# Tuning an antibody against UPF0102 protein EDC56_3938

A glutamate on one strand of the target has a tyrosine, a serine and an arginine from the antibody gathered around it. The target is the UPF0102 protein EDC56_3938 from Sinobacterium, possibly just one domain of it, and the binder is an antibody Fv. All structures and outcomes here come from computation, not experiment.

Target: MFKDELHSSNRDPYEGAAEQYLRTKGLVLIERNFSVPCGEIDLIMSDKKHTIIFIEVKYRKHSSYGSGFDAVTKRKQDKLSKAANYFLLSHKLINHASCRFDIVSVSRQQGSNELTFDWLINAFEQSY

Starting design: VH: QVQLVQSGGGVVQPGRSLKLSCLASGYIPDTYYMNWVKQRPGRGLEWIGRIFLLFDTPHYNQDFKDRFTISRDKSKNTLYLQMNSLRPEDTAVYYCARAQSTKMIDWGQGTLVTVSS VL: DIQMTQSPSTLSASVGDRVTITCKASENIHKRFSWYQQKPGKAPKLLIYGASNLHTGVPSRFSGSGSGTDFTLTISSLQPDDFATYYCGQDYFFRVTFGQGTKVEVK

Modelled complex:
């Protein structure tokens, strides 16, 4: 059970909550808030097979009835792809590592401090 | 907390080489970085470089790249700094540090290197 | 390289004082920023990461703030254990640089 605990980390609370959620699913953190001039990535994690997973975290207010995934805009996808490419290049991993882009949507249950998570694996493909 | 124990320092003449070691106690997950940091006497901290453990990919401060090499031996759980063509300005305490993302969490005790005639 | 400029270089203070140290980055580093404490003859210790997140075991009298280029470390009520040198550091764009340090010493 994940709670909205804003006092425990002083960073964007929904990103921290999404990170902890994904760790319970077996992912391991590589980077938080990876930033380059062309964009930034909320979380970079890996799985047991060393797949590199670039993660966008979104918060949705409970009162929005369109809960579930919001598509990431094409512009945002391009920025995420460029930043991911830079990460892979800096580690000499272009064409050598499995990678993917995931979205985690974080929502608050109505009348509660509990958070819920919708995890979309392979949410979009990187442009060639 | 991971304990980092350093060795390999000493007094050397200019132009010579020295290899520093940093032994980690216990398991370090591959998603961590290991850093080397230099501190000259009475001066601030200067980053030398780091290695990402998952892929063994080093990144260097350009001021050091031509003379210093970072490597590690996974079976011995040991990080190395190979220092070549040493100069008097390389006289410093050298630290290894384990980092996750932006934070250098655990630091070794430091190793003094003195380069003098 | 991104320069990190700390102010002041030296600060004289008494136990109980509120202490503020600033660090300015030469370009936008977002929140890729940390504070470290170092005592003579000892290795640095992490205090704050991601600009404002308190590292485990660090007393709550320490706090950090800022984003972009301007960052602040605050000690709300200085204790005897807090006389030390403080360094800021950044790791934006795979390059790590530190500020020159701020020595907090007994008044």
């Amino acid at each position: 059970m994940f709670k909205d605990e804003l006092h425990s980390s002083n960073r964007d609370p929904y990103e921290g909550a999404a990170e902890q959620y994904l760790r319970t699913k077996g992912l391991v953190l590589i980077e938080r808030n990876f930033s380059v001039p062309c964009g930034e990535i909320d979380l970079i994690m890996s799985d047991k097979k060393h797949t590199i997973i670039f993660i966008e975290v979104k918060y949705r207010k409970h009162s929005s009835y369109g809960s579930g995934f919001d598509a990431v805009t094409k512009r945002k996808q391009d920025k995420l792809s460029k930043a991911a490419n830079y990460f892979l290049l800096s580690h000499k991993l272009i064409n050598h590592a499995s990678c993917r882009f995931d979205i985690v949507s974080v929502s608050r249950q109505q009348g509660s401090n509990e958070l819920t998570f919708d995890w979309l694996i392979n949410a979009f493909e990187q442009s060639y | 907390q991971v304990q980092l124990v350093q060795s390999g320092g000493g007094v050397v003449q200019p132009g010579r080489s020295l290899k520093l070691s940093c032994l980690a106690s216990g398991y370090i997950p591959d998603t961590y970085y290991m850093n080397w940091v230099k501190q000259r006497p009475g001066r601030g901290l200067e980053w030398i470089g780091r290695i990402f453990l998952l892929f063994d990919t080093p990144h260097y401060n350009q001021d050091f790249k031509d003379r210093f090499t970072i490597s590690r031996d996974k079976s011995k759980n040991t990080l190395y700094l190979q220092m070549n063509s040493l100069r008097p300005e390389d006289t410093a305490v050298y630290y290894c540090a384990r980092a996750q993302s932006t934070k250098m969490i655990d630091w070794g005790q430091g190793t003094l290197v003195t380069v003098s005639s | 390289d991104i320069q990190m400029t700390q102010s002041p270089s030296t600060l004289s203070a008494s136990v109980g004082d509120r202490v503020t140290i600033t660090c300015k980055a030469s370009e936008n580093i977002h929140k890729r920023f940390s504070w470290y404490q170092q005592k003579p003859g000892k290795a640095p210790k992490l205090l704050i990461y991601g600009a404002s997140n308190l590292h485990t075991g660090v007393p709550s009298r320490f706090s950090g703030s800022g984003s972009g280029t301007d960052f602040t470390l605050t000690i709300s009520s200085l204790q005897p254990d807090d006389f030390a040198t403080y360094y800021c550091g950044q790791d934006y764009f795979f390059r790590v640089t530190f500020g020159q340090g701020t020595k907090v010493e007994v008044k």

Numbering runs sequentially along each chain, without an antibody numbering scheme. Residues marked heavy or light belong to the binder. Each variant is made from, and compared with, the best design so far, called the incumbent.

## Heavy tyrosine 33 to phenylalanine

Would this change be expected to loosen the grip on the target?

Result: Yes, greatly. Heavy Tyr33, in CDR-H1, hydrogen-bonds to target Glu31 and touches target His91. Phenylalanine keeps the ring but lacks the hydroxyl, and the variant finds no reliable binding position. That suggests the hydrogen bond matters.

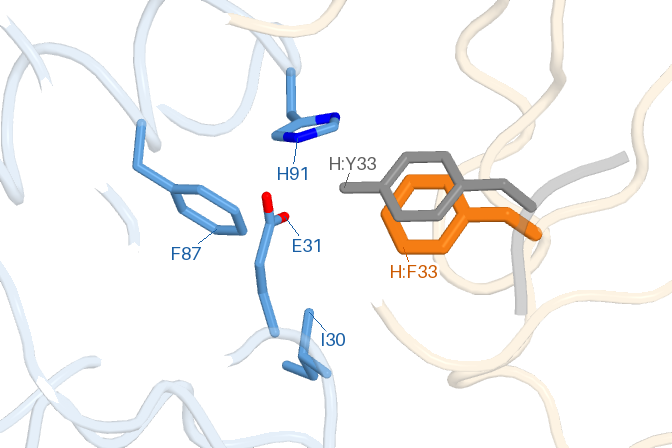
Heavy tyrosine 33 to phenylalanine near target Glu31 and His91, with the old side chain gray, the new one orange and target residues blue. Here and below, any dashes link polar atoms that lie close in one sampled model; some don't hold up in repeat predictions, and the text doesn't count them.

## Heavy histidine 59 to tyrosine, light asparagine 53 to histidine, light phenylalanine 93 to tryptophan

Do these changes make a better predicted binder?

Result: No, a far worse one. In the incumbent, heavy His59 hydrogen-bonds to the backbone of target Ser90, light Asn53 touches target Arg11, and light Phe93 rests against target Val36, Pro37 and Tyr86. Every replacement is larger, so crowding is plausible, but the variant's placement is too uncertain to tell.

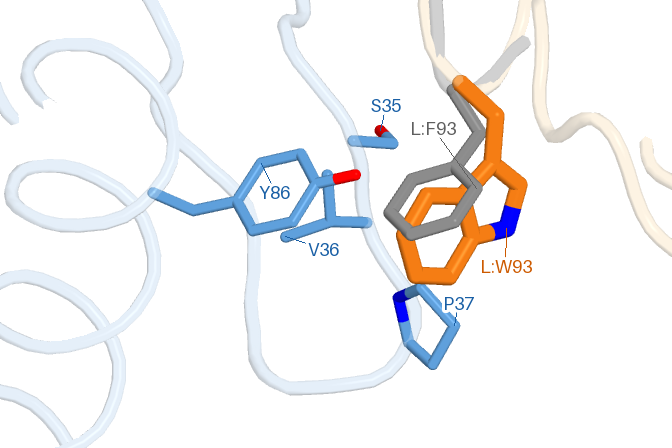
Light phenylalanine 93 to tryptophan near target Val36, Pro37 and Tyr86.

## Heavy phenylalanine 55 to histidine, heavy serine 101 to lysine, light tyrosine 92 to aspartate

Is this variant predicted to bind worse than the incumbent?

Result: Yes, much worse. Heavy Phe55 meets target Ile52 and Leu93, and light Tyr92 lies against target Ser35 and Val36. Heavy Ser101 hydrogen-bonds to target Glu31 and the backbone of target Arg32. No dependable complex emerges, perhaps because polar groups now face greasy surfaces or because lysine outgrows the serine's space.

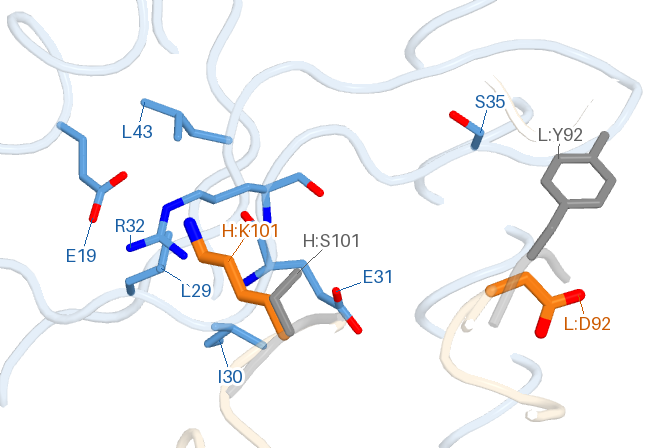
Heavy serine 101 to lysine and light tyrosine 92 to aspartate, overlaid on the earlier pose, near target Glu31, Arg32 and Ser35.

## Heavy threonine 31 to leucine, heavy serine 101 to tyrosine, light arginine 32 to methionine

What do these changes predict for target engagement?

Result: Probably far weaker engagement. Heavy Thr31 hydrogen-bonds to the backbone of target Leu29, and light Arg32 forms a salt bridge with target Glu31. Neither replacement side chain can do the same, while tyrosine adds bulk at heavy 101. The docking becomes uncertain, and no single change can be blamed.

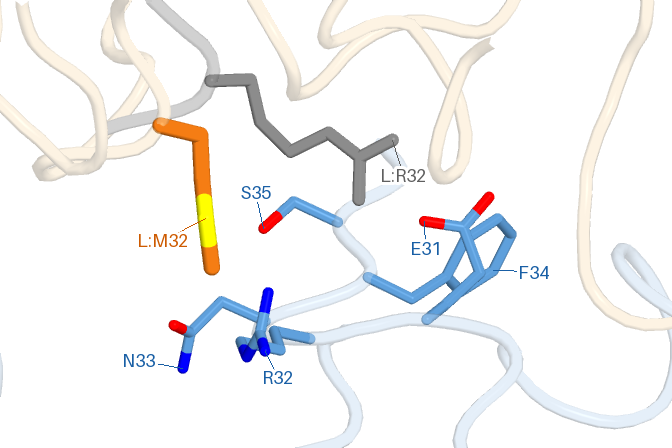
Light arginine 32 to methionine, overlaid on the earlier pose, near target Glu31, Arg32 and Asn33.

## Light arginine 32 to valine

How would you summarise this change's effect on binding?

Result: Sharply reduced predicted binding. Besides its salt bridge, light Arg32 in CDR-L1 hydrogen-bonds to the backbone of target Arg32 and Asn33. Short, uncharged valine can replace none of this, which probably explains why this change alone leaves no trustworthy complex.

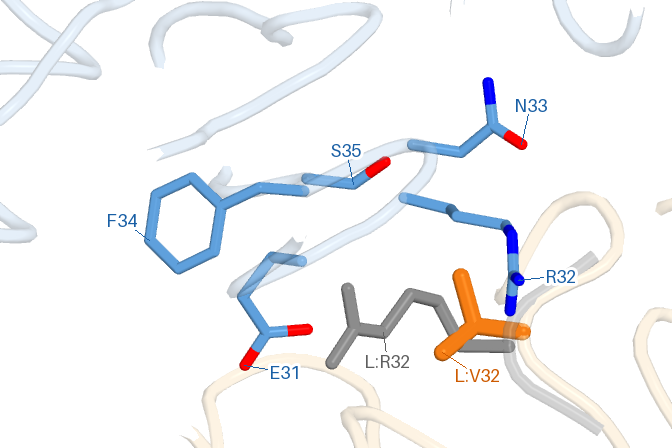
Light arginine 32 to valine, overlaid on the earlier pose, near target Glu31, Arg32 and Asn33.

## Light asparagine 53 to serine

Is this variant worth synthesizing for tighter binding?

Result: Probably not; predicted binding is about the same, so the incumbent stays. Light Asn53, in CDR-L2, touches target Arg11, whereas serine makes no lasting contact. That touch apparently contributes little.

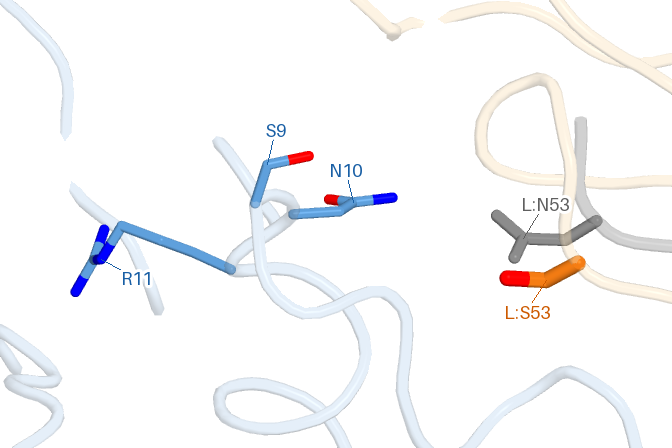
Light asparagine 53 to serine near target Asn10 and Arg11.

## Heavy serine 101 to arginine, light arginine 32 to serine, light asparagine 53 to aspartate

Would this variant lose grip in the model?

Result: Yes, a great deal. Arginine moves from one position contacting target Glu31 to another, and aspartate offers a possible partner for target Arg11, yet no convincing arrangement results. Geometry may matter as much as charge, though these changes cannot be separated.

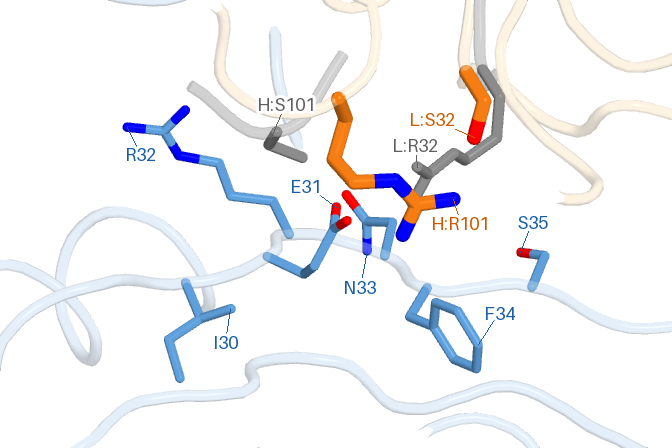
Heavy serine 101 to arginine and light arginine 32 to serine, overlaid on the earlier pose, near target Glu31, Arg32 and Asn33.

## Light phenylalanine 93 to asparagine

Does this change make a better predicted binder?

Result: Yes, and it becomes the incumbent. The old CDR-L3 ring leans on target Val36, Pro37 and Tyr86. Asparagine still touches the last two, hydrogen-bonds to target Tyr86, and allows a backbone-to-backbone hydrogen bond with target Ser35. Light His30 also gains a hydrogen bond to target Glu40. A compact polar residue seems to let the loop settle against the strand.

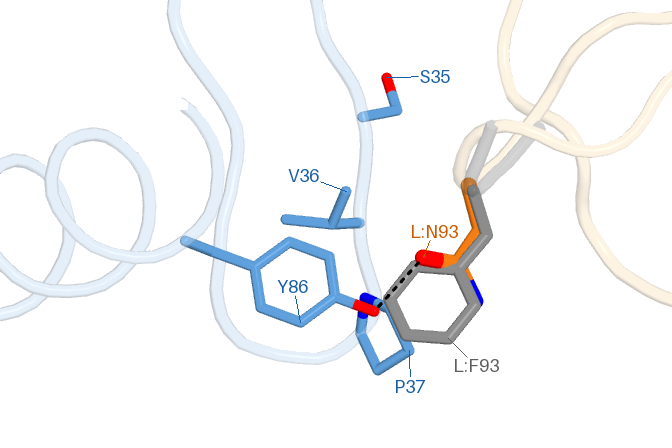
Light phenylalanine 93 to asparagine near target Ser35, Pro37 and Tyr86.

## Light phenylalanine 94 to threonine

Is this variant expected to bind worse than the incumbent?

Result: Yes, far worse. Light Phe94 nestles among target Phe34, Tyr86, Phe87 and Ser90, where a strand meets a helix. Threonine is probably too small to fill this aromatic niche, and the variant cannot be placed with confidence.

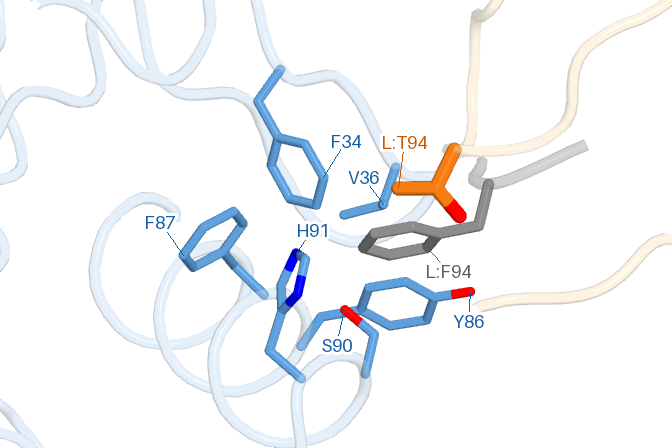
Light phenylalanine 94 to threonine near target Phe34, Tyr86, Phe87 and Ser90.

## Heavy leucine 54 to phenylalanine, light arginine 32 to glutamine, light phenylalanine 94 to tyrosine

What consequence for engagement would you predict?

Result: Probably much weaker engagement. Heavy Leu54, which touches target His50, grows larger, and the ring at light 94 gains a hydroxyl. Glutamine cannot form the salt bridge to target Glu31. That loss could suffice to explain the unreliable docking, so the other changes remain unjudged.

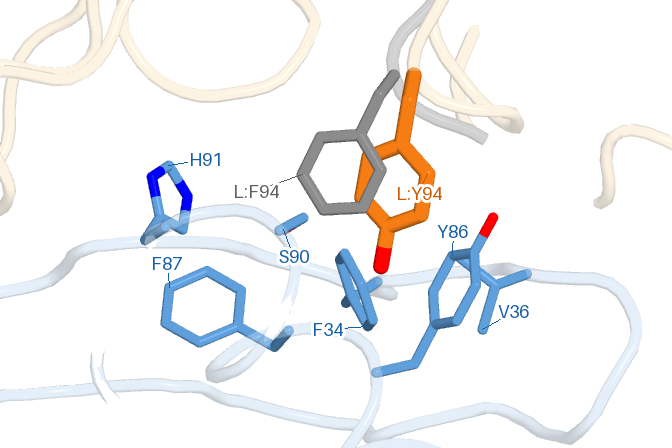
Light phenylalanine 94 to tyrosine, overlaid on the earlier pose, near target Phe34, Tyr86 and Phe87.

## Heavy phenylalanine 55 to tryptophan

In brief, what happens to binding?

Result: Predicted binding is enhanced, and the change carries forward. Heavy Phe55, in CDR-H2, contacts target Ile52, His91 and Leu93. Tryptophan keeps these and also reaches target Phe87. Its broader ring likely covers this largely hydrophobic patch more fully.

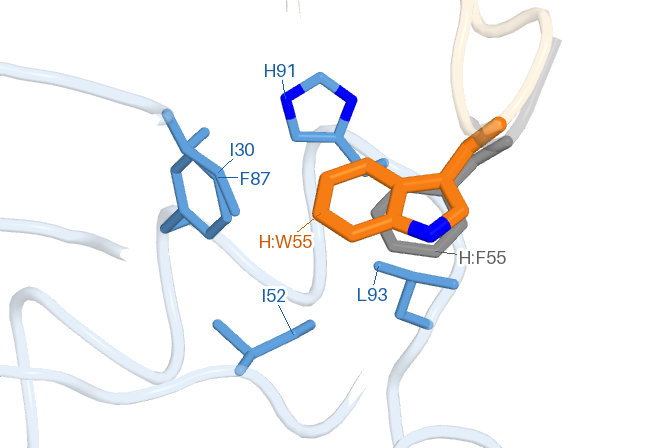
Heavy phenylalanine 55 to tryptophan near target Ile52, Phe87, His91 and Leu93.

## Heavy tyrosine 33 to lysine, light lysine 31 to arginine, light asparagine 93 to glycine

If tighter binding is the goal, is this variant worth making?

Result: No, it is predicted to bind far worse. Arginine could preserve light Lys31's salt bridge with target Asp12. However, heavy 33 loses the tyrosine that bonds to target Glu31, and light 93 loses the side chain that bonds to target Tyr86. Either loss might explain why no credible complex forms.

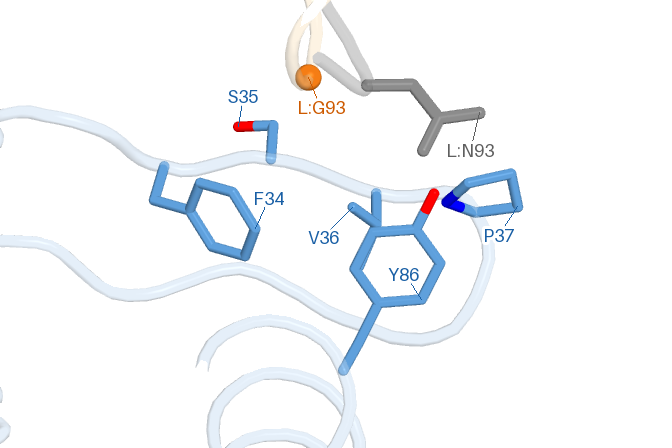
Light asparagine 93 to glycine near target Ser35, Val36, Pro37 and Tyr86.

## Heavy phenylalanine 52 to leucine

Would the modelled grip loosen with this change?

Result: Yes, so the incumbent stays. Heavy Phe52 spans target Ile30 and His91, while leucine reaches only the histidine. Heavy His59 gains contact with target His91, but this apparently does not compensate for the shorter reach.

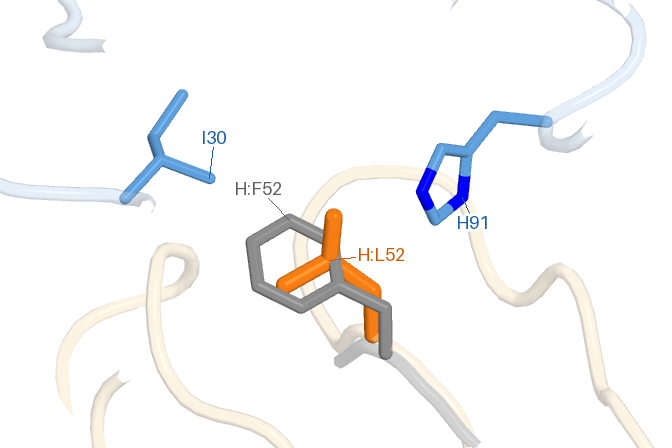
Heavy phenylalanine 52 to leucine near target Ile30 and His91.

## Heavy lysine 103 to glutamate, light histidine 30 to arginine, light histidine 55 to glutamine

Do these changes make a better predicted binder?

Result: Yes, and all are kept. At heavy 103 in CDR-H3, a like-charge encounter with target Arg32 becomes a salt bridge. Light Arg30 trades histidine's hydrogen bond to target Glu40 for a salt bridge. Light 55 has no persistent target contact before or after.

Elsewhere, heavy Tyr33 gains a hydrogen bond to target His91, while heavy Thr31 and Ser101 lose theirs to target Leu29 and Glu31, respectively. Better charge pairing is the likely benefit, but no change is tested alone.

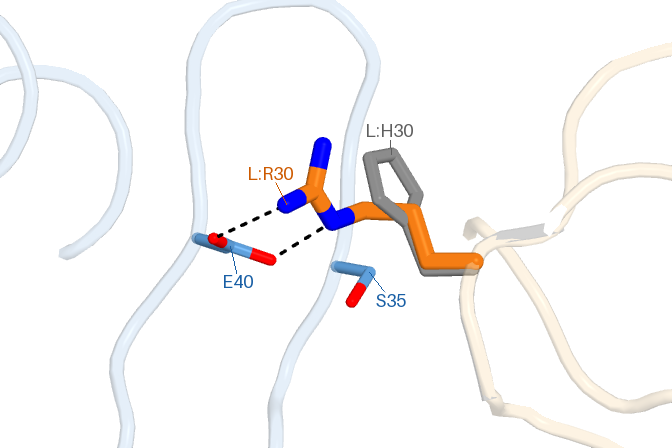
Light histidine 30 to arginine near target Ser35 and Glu40.

## What this target wants

The best design carries heavy Trp55 and Glu103 with light Arg30, Gln55 and Asn93. It is predicted to bind far better than the start, through a confidently modelled interface.

Final design: VH: QVQLVQSGGGVVQPGRSLKLSCLASGYIPDTYYMNWVKQRPGRGLEWIGRIFLLWDTPHYNQDFKDRFTISRDKSKNTLYLQMNSLRPEDTAVYYCARAQSTEMIDWGQGTLVTVSS VL: DIQMTQSPSTLSASVGDRVTITCKASENIRKRFSWYQQKPGKAPKLLIYGASNLQTGVPSRFSGSGSGTDFTLTISSLQPDDFATYYCGQDYNFRVTFGQGTKVEVK

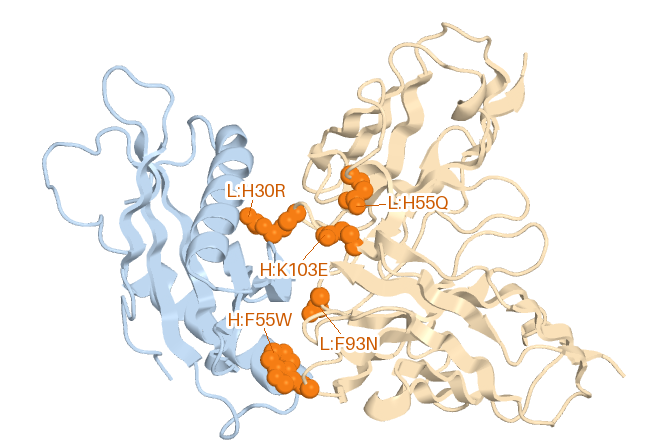
The whole final complex, target pale blue and binder pale orange, with side chains that differ from the start as orange spheres.

The predictions favor serving target Glu31 with a tyrosine hydroxyl at heavy 33 and an arginine at light 32. They favor aromatic rings at heavy 52 across target Ile30 and His91, at heavy 55 over target Ile52, Phe87 and Leu93, and at light 94 beside target Phe34. At light 93 they prefer compact, polar asparagine to phenylalanine. Opposite charges facing target Arg32 and Glu40 also look helpful, though they are only tested together.

The predictions argue against removing the partners of target Glu31 or shrinking the rings at heavy 52 and light 94. Large side chains at heavy 101 are suspect too, although they appear only alongside other changes.